An arginine gives this surface its character: it sits in a loop immediately after the catalytic cysteine of a protein-tyrosine phosphatase family protein from an unclassified Shimia. Enzymes of this family use that cysteine to remove phosphate from tyrosine.

Target sequence: MTQEFKIYPCAVSDGQLALSPAPGAARPLAEALEAISNWGAQHVVSLTEESEMMALGMQSLGDGLTRLGIHWIHVPIADFDIPNAAQTERWAVIEAQLLQALKAGERVLVHCRGGCGRSGMMVLKLMMAVGEAPEGALARLRAIRRCAVETDAQMSWATGGLIQTV

The arginine is Arg113. Around it the site mixes acids (Glu52, Asp79, Asp81, Glu150), bases (Lys6, Arg145, Arg146) and less polar residues such as Phe80 and Cys116. The binder is a nanobody, which meets its target mainly through three loops, CDR1 to CDR3. Every structure and verdict below is a structure prediction model's view of the interface, not a laboratory result.

Starting binder sequence: QVQLVESGGGLVQAGGSLRLSCAASGFTVSAENMYWYRQAPGKEREWVAAIGAFKGRKEYADSVKGRFTISRDNAKNTVYLQMNSLKPEDTAVYYCYVAGADEYWGQGTQVTVSA

Here is the predicted structure of the unmutated complex.
């Protein structure tokens, strides 16, 4: 069975916030770009490292999104890791922009390799940033993508330590 | 077609060991992040361990660190969970999991740790 590229959306603020696996990893990149465009994404955040994207054949993702009029944001984070201090500072600026986009009814897609750990962490962070309570946000996110937020470190970073994982 | 088949569960006394296997078909285990989850009666399914695609970075829930080891054998397309120093609270059905476009779970294998 050939895997489909799936977008896992949830309503956040007045917009939609979604996670997905890496576009182009399981299916041709052109098909993933078409799916992203048809879903109506205005912003795509890629959390995959450049070497990861090269290995998955995704080098042209950013150019493809730009040609479709979709804002591409690249915040590379190592698999199973959290943002380092510089990435965290950069994310604070990006987060403010994405919160405004969501309040305006826009659609934001966040992806990593699997659409689980890194994506789940950053999506949970955004849900809390709009004012959702930590346990409710996590439960809602995991109802849509069960693997969302993988490691204890990722949970701690996203929630500021407000959820005990063990 | 993606399939995951777990085996190796059983009854073991506290302090004992078991090795679980997850035989995969329909994809290459080294190309995907592979996971072990477990579910105790009346509880939600919880993450236990993961092994990353390609380089094979291993990650563990705090409750099992130092006792459990995830590994894989690429020639057999199989992921393992070596469970040492087992405790009664490790009693659960253990599931192999891979997340692609769809979520794929094995049928699970029961691990029971007696006091």
């Amino acid at each position: 069975m050939t895997q489909e590229f799936k977008i896992y959306p949830c309503a956040v603020s007045d917009g939609q916030l979604a996670l997905s696996p890496a576009p182009g990893a399981a299916r041709p990149l052109a098909e993933a770009l078409e799916a992203i465009s048809n879903w109506g994404a205005q912003h795509v955040v890629s959390l995959t490292e450049e070497s990861e994207m090269m290995a998955l054949g995704m080098q042209s993702l950013g150019d493809g999104l730009t040609r479709l009029g979709i804002h591409w944001i690249h915040v590379p984070i190592a698999d199973f890791d959290i943002p380092n201090a510089a990435q965290t500072e950069r994310w604070a600026v990006i987060e403010a922009q994405l919160l405004q986009a969501l309040k305006a009814g826009e659609r934001v897609l966040v992806h990593c390799r699997g659409g689980c750990g890194r994506s789940g962490m950053m999506v949970l962070k955004l849900m809390m940033a709009v004012g959702e309570a930590p346990e409710g946000a996590l439960a809602r996110l995991r109802a849509i993508r069960r693997c969302a937020v993988e490691t204890d470190a990722q949970m701690s970073w996203a929630t500021g330590g407000l959820i005990q994982t063990v | 077609q993606v399939q995951l088949v777990e085996s190796g569960g059983g009854l073991v006394q506290a302090g004992g060991s078991l090795r679980l296997s997850c035989a995969a078909s329909g994809f290459t285990v080294s190309a995907e992040n592979m996971y072990w989850y477990r579910q105790a009666p009346g509880k939600e399914r919880e993450w236990v361990a993961a092994i990353g695609a390609f380089k094979g970075r291993k990650e563990y829930a705090d409750s099992v660190k130092g006792r459990f080891t995830i590994s894989r054998d690429n020639a057999k397309n199989t992921v393992y969970l070596q469970m040492n120093s087992l405790k009664p609270e490790d009693t659960a059905v253990y599931y192999c999991y891979v997340a692609g476009a769809d979520e794929y779970w094995g049928q699970g294998t029961q691990v029971t740790v007696s006091a």

The model does not settle on a placement for this starting design, so its residues have no dependable contacts to describe.

### Tyr35 and Ala101

The first variant joins p.Tyr35Arg in CDR1 to p.Ala101Gly in CDR3. Neither original residue has a contact that can be trusted. The variant is predicted to stabilize the complex strongly, and both substitutions are carried forward. Arg35 now packs against target Cys116 and Glu150 and forms a salt bridge with Glu150, while the backbone of Gly101 hydrogen-bonds to target Gln3 and Tyr8. The new charge pair probably helps, but the two changes arrive together and share the credit.

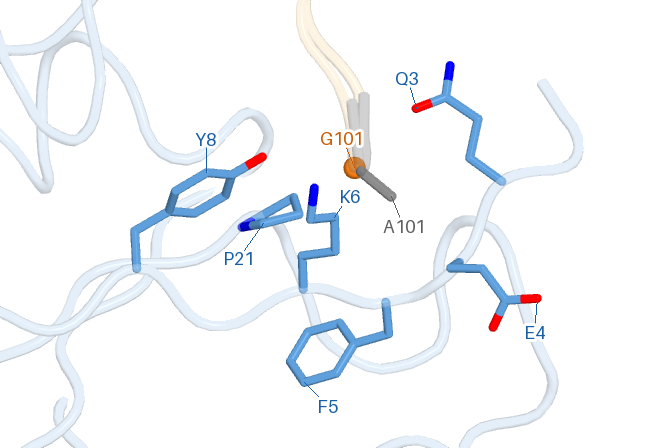
p.Ala101Gly beside target residues Gln3 and Tyr8, with the old side chain gray, the new one orange and the target's residues blue. In every panel, a dashed line is a polar contact in that particular model; the text counts only contacts that most of the models share.

### Phe27, Arg35 and Gly52

This variant combines p.Phe27Tyr and p.Arg35Ile in CDR1 with p.Gly52Ala in CDR2. In the best design so far, Phe27 packs on target Met1, Arg35 pairs with Glu150, and Gly52 only grazes Phe80. The variant underperforms in silico by a wide margin and is set aside. The predicted placement is lost, so no new contacts can be read. Isoleucine has no charge to offer Glu150, a likely part of the cost.

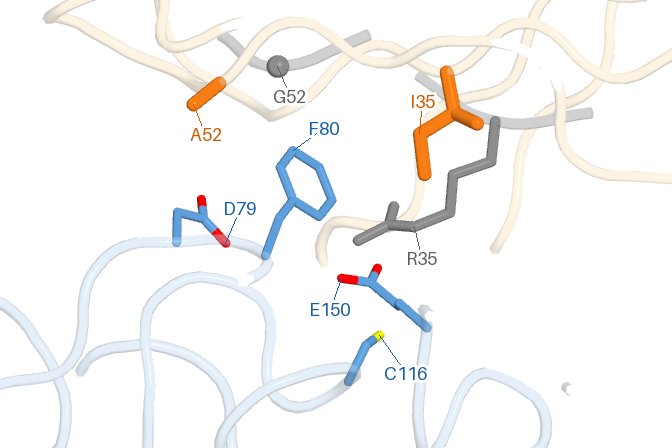
p.Arg35Ile and p.Gly52Ala, shown with target residues Asp79, Phe80, Cys116 and Glu150.

### Ala53

Here p.Ala53Glu stands alone in CDR2, where the alanine makes only slight contact with target Arg113. The variant outperforms the best design so far in silico, a plain gain, and Glu53 is carried forward. It packs on Arg113 and forms a salt bridge with it, although target Glu52 and Asp79, also acidic, lie close by. Binder Tyr104 also comes to pack on Met1. Attraction to the arginine presumably outweighs repulsion from the two acids.

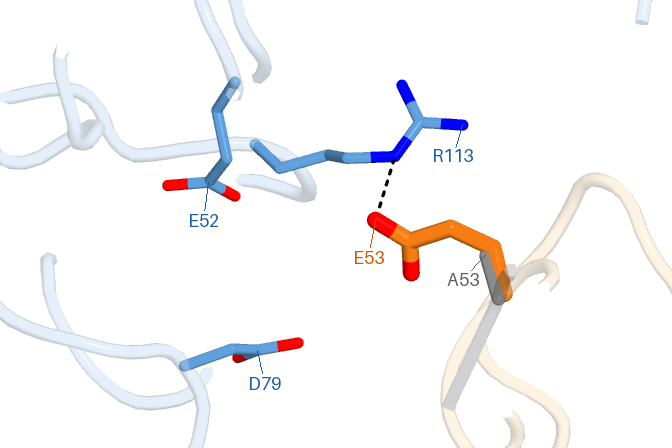
p.Ala53Glu near target residues Glu52, Asp79 and Arg113.

### Arg35 to glutamine

The single substitution p.Arg35Gln keeps a long, polar side chain in CDR1 but removes its charge. Arg35 packs on Cys116 and Glu150 and holds the salt bridge to Glu150. The variant is predicted to destabilize the complex severely, so Arg35 stays. No reliable placement remains to inspect. Because nothing else changes, the loss belongs to this position, and the missing positive charge is the likeliest reason.

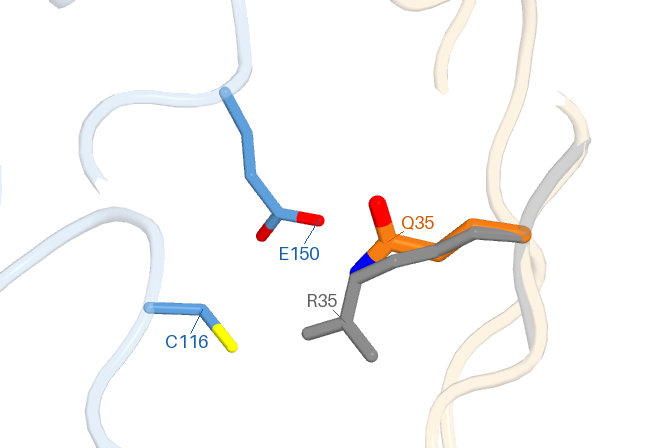
p.Arg35Gln laid onto the earlier design's pose, with target residues Cys116 and Glu150.

### Val98 and Asp102

Two CDR3 substitutions come together, p.Val98Tyr and p.Asp102Asn. Val98 packs on target Met1; Asp102 forms a salt bridge with Lys6, and its backbone hydrogen-bonds to Gln3. In silico the variant falls far below the best design so far and is not kept. Its interface cannot be read with confidence. Asparagine is neutral and cannot pair with Lys6 as aspartate does, which may contribute, though the larger residue at 98 may matter too.

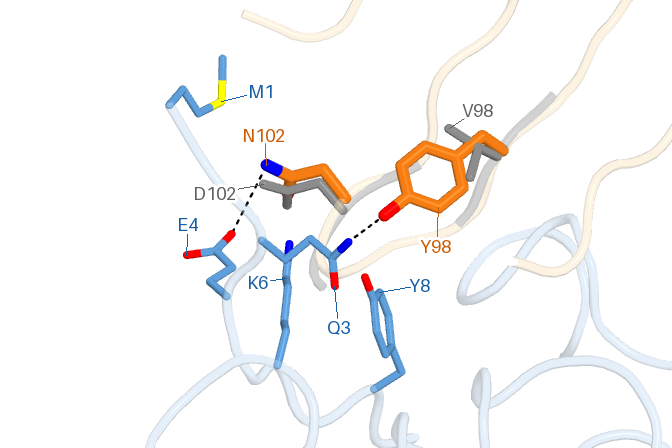
p.Val98Tyr and p.Asp102Asn among target residues Met1, Gln3 and Lys6.

### Arg57, Ala99 and Glu103

This variant carries p.Arg57Met in CDR2 with p.Ala99Tyr and p.Glu103Trp in CDR3. The Arg57 side chain hydrogen-bonds to the backbone of target Asp79, packs on Phe80 and forms a salt bridge with Asp81. Ala99 lightly meets Met1, Cys116, Arg145 and Cys147, while Glu103 packs on Arg145 and Arg146 and hydrogen-bonds to the backbone of Arg146. The complex is predicted to be much less stable, and all three originals remain. No trustworthy pose survives. Two charged residues give way to uncharged ones beside oppositely charged partners, a plausible cause that cannot be divided among the three.

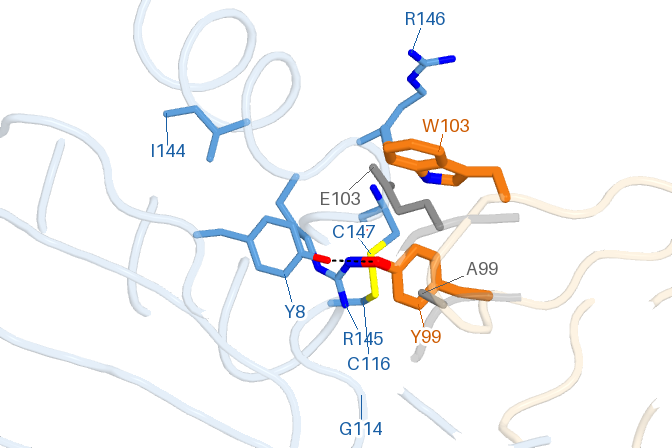
p.Ala99Tyr and p.Glu103Trp near target residues Cys116, Arg145, Arg146 and Cys147.

### Glu59 and Tyr104

Now p.Glu59Asp in CDR2 is paired with p.Tyr104Ile in CDR3. Glu59 packs on target Phe80; Tyr104 packs on Met1 and Gln3 and hydrogen-bonds to Gln3. The variant underperforms strongly in silico, leaving the best design so far unchanged. The model offers no dependable new contacts. Isoleucine has neither an aromatic ring nor a hydroxyl, and aspartate is shorter than glutamate; either loss could be involved.

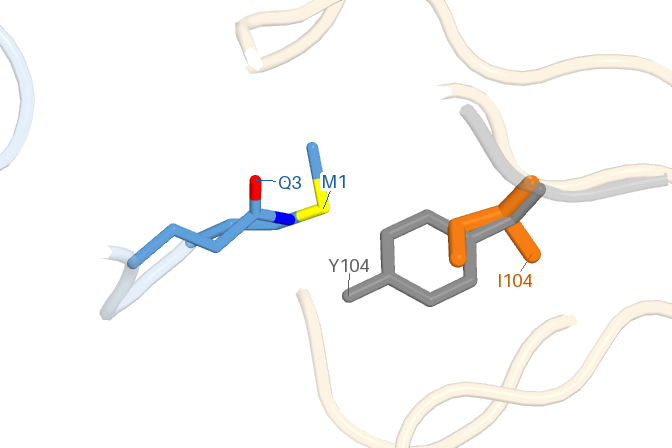
p.Tyr104Ile laid onto the earlier design's pose, with target residues Met1 and Gln3.

### Phe27, Arg35 and Gly100

The substitutions are p.Phe27Ile and p.Arg35Phe in CDR1 and p.Gly100Tyr in CDR3. Phe27 packs on Met1, Arg35 holds its salt bridge to Glu150, and the backbone of Gly100 hydrogen-bonds to target Arg145. This variant, too, is predicted to destabilize the complex greatly and is dropped. Its binding pose is uncertain. Phenylalanine is large but uncharged, so it cannot replace the arginine's pairing with Glu150; the effects of the other two changes stay unresolved.

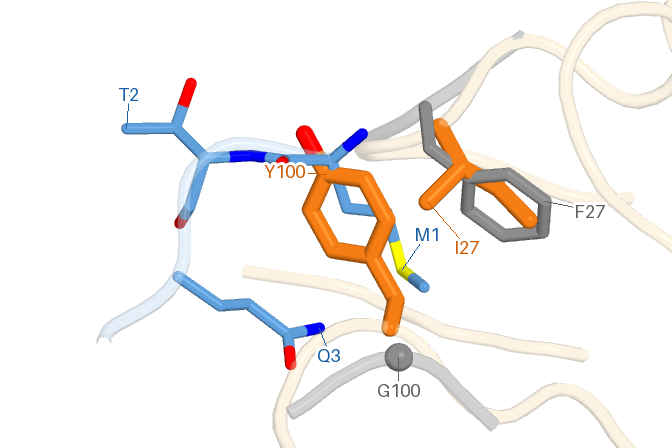
p.Phe27Ile and p.Gly100Tyr laid onto the earlier design's pose, with target residues Met1, Thr2 and Gln3.

### Arg35 and Arg57

Two arginines change, through p.Arg35Tyr in CDR1 and p.Arg57Lys in CDR2. Arg35 bridges to Glu150; Arg57 bridges to Asp81, packs on Phe80 and hydrogen-bonds to the backbone of Asp79. The variant performs far worse in silico, so both arginines stay. No confident arrangement emerges. Lysine keeps the positive charge at 57, whereas tyrosine loses it at 35, so the change at 35 is the easier one to blame, without clearing the lysine.

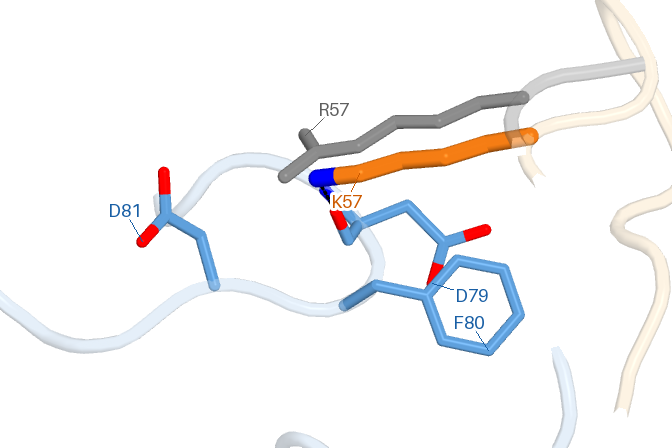
p.Arg57Lys beside target residues Asp79, Phe80 and Asp81.

### Phe54, Lys55 and Gly101

This variant brings p.Phe54Trp and p.Lys55Arg in CDR2 together with p.Gly101Asn in CDR3. Phe54 and Lys55 have no lasting target contact, while the Gly101 backbone hydrogen-bonds to Gln3 and Tyr8. The variant outperforms the best design so far in silico, and all three substitutions are carried forward. Trp54 packs on Ser51, Glu52 and Ala55, and Arg55 brushes Ser51. Asn101 packs on Gln3, Glu4 and Phe5; its side chain hydrogen-bonds to the backbones of Gln3 and Glu4, while its own backbone keeps the bond to Tyr8. Binder Glu32 gives up a hydrogen bond to Met1, and Glu53 no longer sits close to the two acids. The added contact area and polar bonding probably help, as a joint effect.

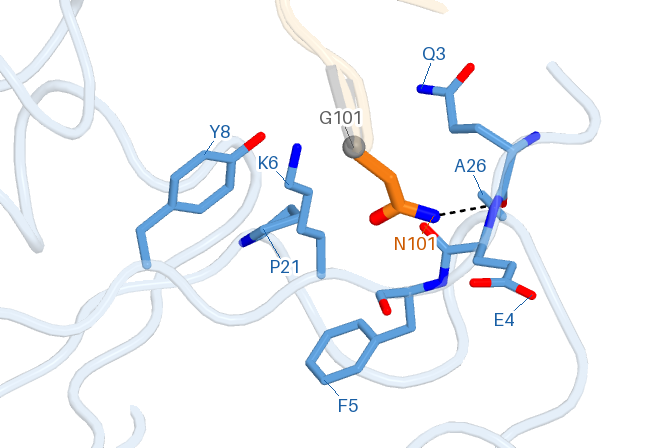
p.Gly101Asn with target residues Gln3, Glu4, Phe5 and Tyr8.

### Trp54 and Val98

Here p.Trp54Gln in CDR2 accompanies p.Val98Trp in CDR3. Trp54 packs on Ser51, Glu52 and Ala55, and Val98 makes faint contact with Met1. The variant is predicted to be far less stable and is not adopted. Gln54 reaches only Glu52, and Trp98 merely grazes Gln3. Phe27 leaves Met1, Trp47 leaves Glu150 and Thr151, and Glu53 is again near Glu52 and Asp79, although Ala99 gains packing on Cys147. Glutamine's lack of an aromatic surface probably contributes.

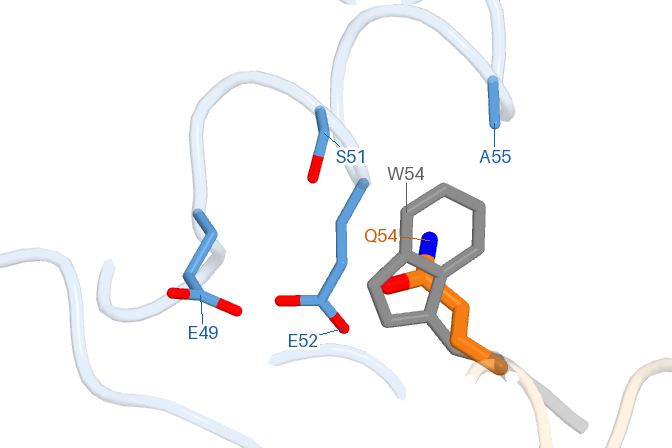
p.Trp54Gln near target residues Ser51, Glu52 and Ala55.

### Arg35 and Asp102

The pair is p.Arg35Asn in CDR1 and p.Asp102Phe in CDR3. Arg35 forms its salt bridge with Glu150; Asp102 packs on Gln3 and forms one with Lys6. In silico, this variant drops well below the best design so far, which stands. No interface can be described reliably. Both replacements are neutral, so two opposite-charge pairs lose a partner at once, a reasonable explanation for the size of the fall.

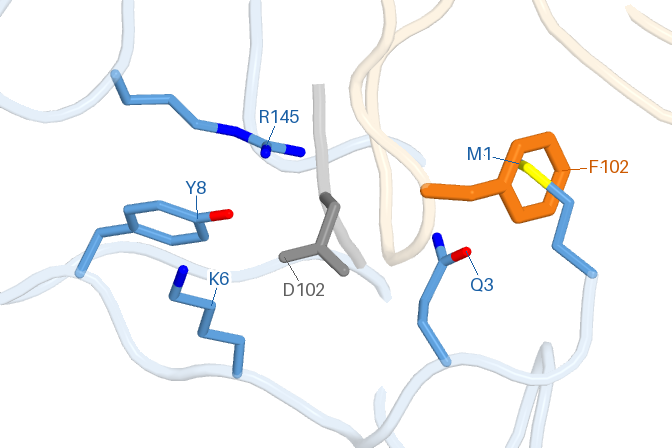
p.Asp102Phe laid onto the earlier design's pose, with target residues Gln3 and Lys6.

### Arg55, Tyr97 and Asn101

This variant has p.Arg55Tyr in CDR2 and p.Tyr97Arg and p.Asn101Gly in CDR3. Arg55 barely reaches Ser51, Tyr97 packs on Cys147, and Asn101 bonds with and packs along the Gln3 to Phe5 strand edge. The predicted loss of stability is large, and none of the changes is retained. The model gives no firm pose. Glycine has no side chain to supply Asn101's contacts, and arginine at 97 would bring positive charge toward a region containing Arg145 and Arg146; the shares are unknown.

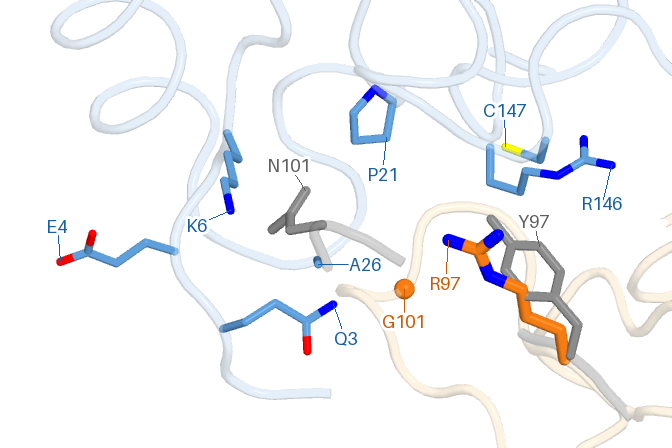
p.Tyr97Arg and p.Asn101Gly laid onto the earlier design's pose, with target residues Gln3, Glu4, Arg146 and Cys147.

### Asn33

A lone CDR1 substitution, p.Asn33Glu, replaces a residue that hydrogen-bonds to target Asp79. The variant is predicted to destabilize the complex severely, and Asn33 remains. The new side chain has no reliably placed contacts. Glutamate carries the same negative charge as Asp79, so repulsion is the likely problem.

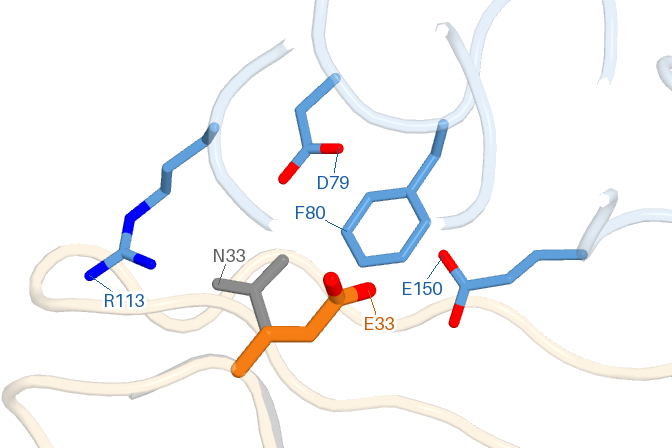
p.Asn33Glu laid onto the earlier design's pose, with target residues Asp79 and Glu150.

### Gly52 and Arg57

Both substitutions lie in CDR2: p.Gly52Asp and p.Arg57His. Gly52 touches Phe80 lightly, whereas Arg57 bridges to Asp81, packs on Phe80 and bonds to the Asp79 backbone. The variant underperforms in silico by a large margin and is discarded. Asp52 packs on Phe80 but crowds the like-charged Asp79, while His57 keeps only a faint touch on Phe80. Asn33 loses its bond to Asp79, and Arg35 shifts from Cys116 toward Phe80. Added repulsion and a lost salt bridge both fit the result.

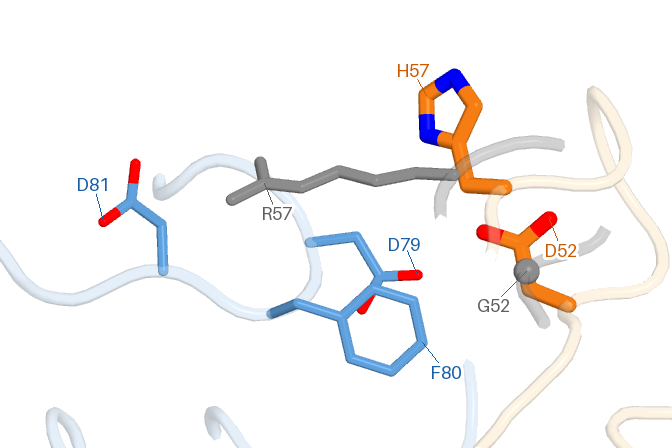
p.Gly52Asp and p.Arg57His around target residues Asp79, Phe80 and Asp81.

### Thr28 and Tyr104

This variant pairs p.Thr28Ser in CDR1 with p.Tyr104Trp in CDR3. Thr28 has no steady contact with the target, and Tyr104 packs on Met1. The variant is predicted to stabilize the complex, a clear improvement, and both substitutions are carried forward. Ser28 still touches nothing steadily, while Trp104 packs on Gln3 instead of Met1. Tryptophan's larger aromatic surface may help, but exchanging one contact for another does not fully explain the gain.

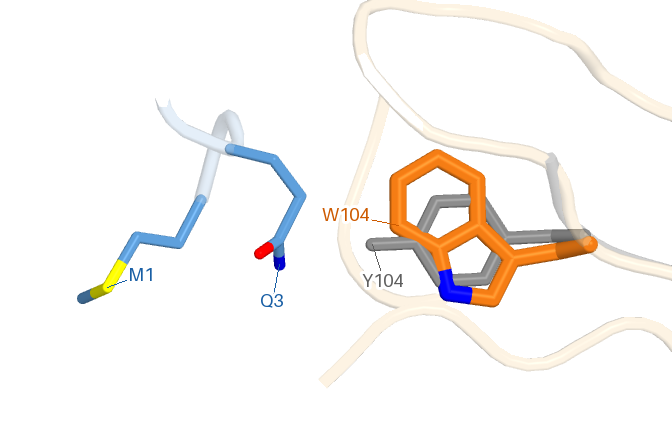
p.Tyr104Trp with target residues Met1 and Gln3.

### Ala99

The single CDR3 substitution p.Ala99Asp replaces a small residue that lightly meets Gly114, Cys116, Arg145 and Cys147. The variant falls far behind in silico, so Ala99 stays. Asp99 packs on Cys116, and binder Arg45 ends up near the like-charged Arg146. These contacts do not clearly account for so large a loss; placing a charge where a small nonpolar residue fitted may be part of it.

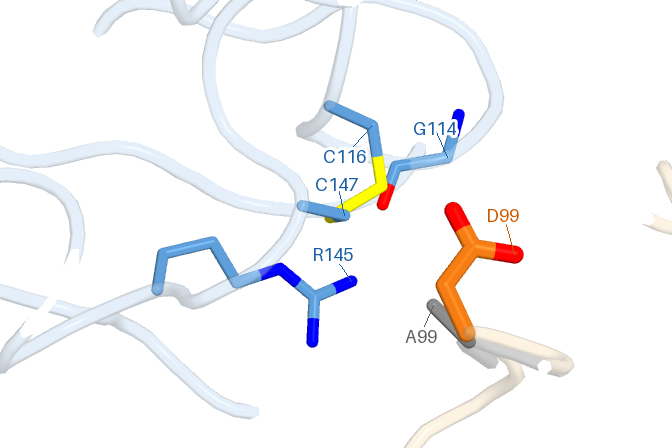
p.Ala99Asp near target residues Gly114, Cys116, Arg145 and Cys147.

### Trp104

Finally p.Trp104Ala trims a CDR3 side chain that packs on target Gln3. The variant is predicted to destabilize the complex strongly and is not kept. Ala104 has no steady contact with the target. With no other substitution involved, the loss points to the tryptophan's broad aromatic surface, which alanine lacks.

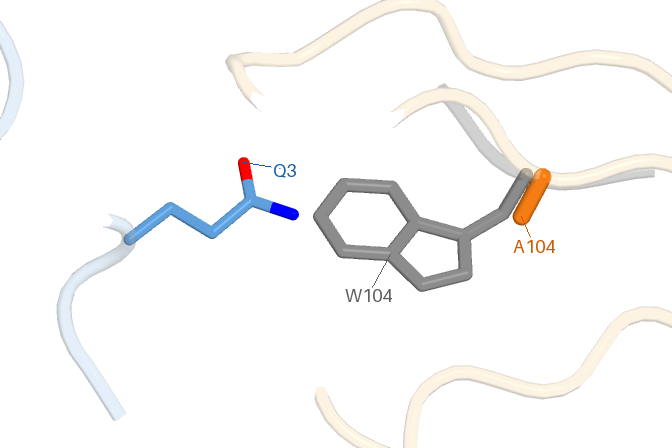
p.Trp104Ala beside target residue Gln3.

### The overall best design

The best design overall is the one carrying Ser28, Arg35, Glu53, Trp54, Arg55, Asn101 and Trp104. It is predicted to be far better than the starting design, with a confidently placed interface.

Final binder sequence: QVQLVESGGGLVQAGGSLRLSCAASGFSVSAENMRWYRQAPGKEREWVAAIGEWRGRKEYADSVKGRFTISRDNAKNTVYLQMNSLKPEDTAVYYCYVAGNDEWWGQGTQVTVSA

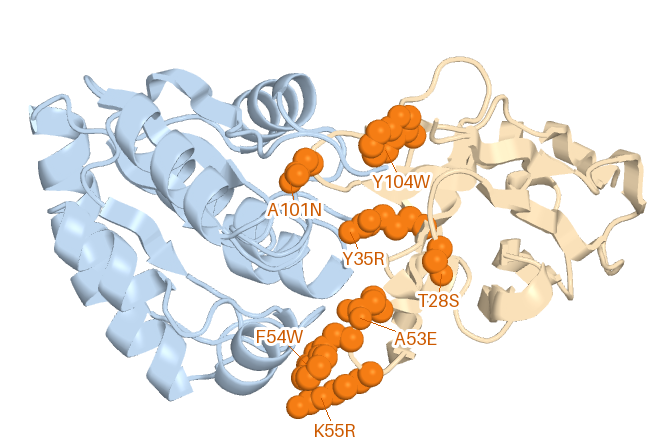
The whole final complex, with the target pale blue, the binder pale orange and the side chains that differ from the start as orange spheres.

### What this target wants from a binder

The predictions favor matching charge to charge. Position 35 wants arginine facing Glu150: every neutral residue tried there coincides with a large loss, and glutamine shows it alone. Glutamate at 53 suits Arg113. Arginine at 57 suits Asp81, and aspartate at 102 suits Lys6, though their replacements were always tested in company. Asn33 serves Asp79, where an added acid is best avoided.

Broad aromatic side chains appear to suit positions 54 and 104; the evidence is firmer at 104, where alanine alone is costly. Asparagine at 101 offers polar contacts along Gln3 to Phe5, but its separate contribution is unproven. Position 99 favors small, uncharged alanine over aspartate, and probably over bulkier tyrosine. Whether the final design binds at all remains a question for experiment.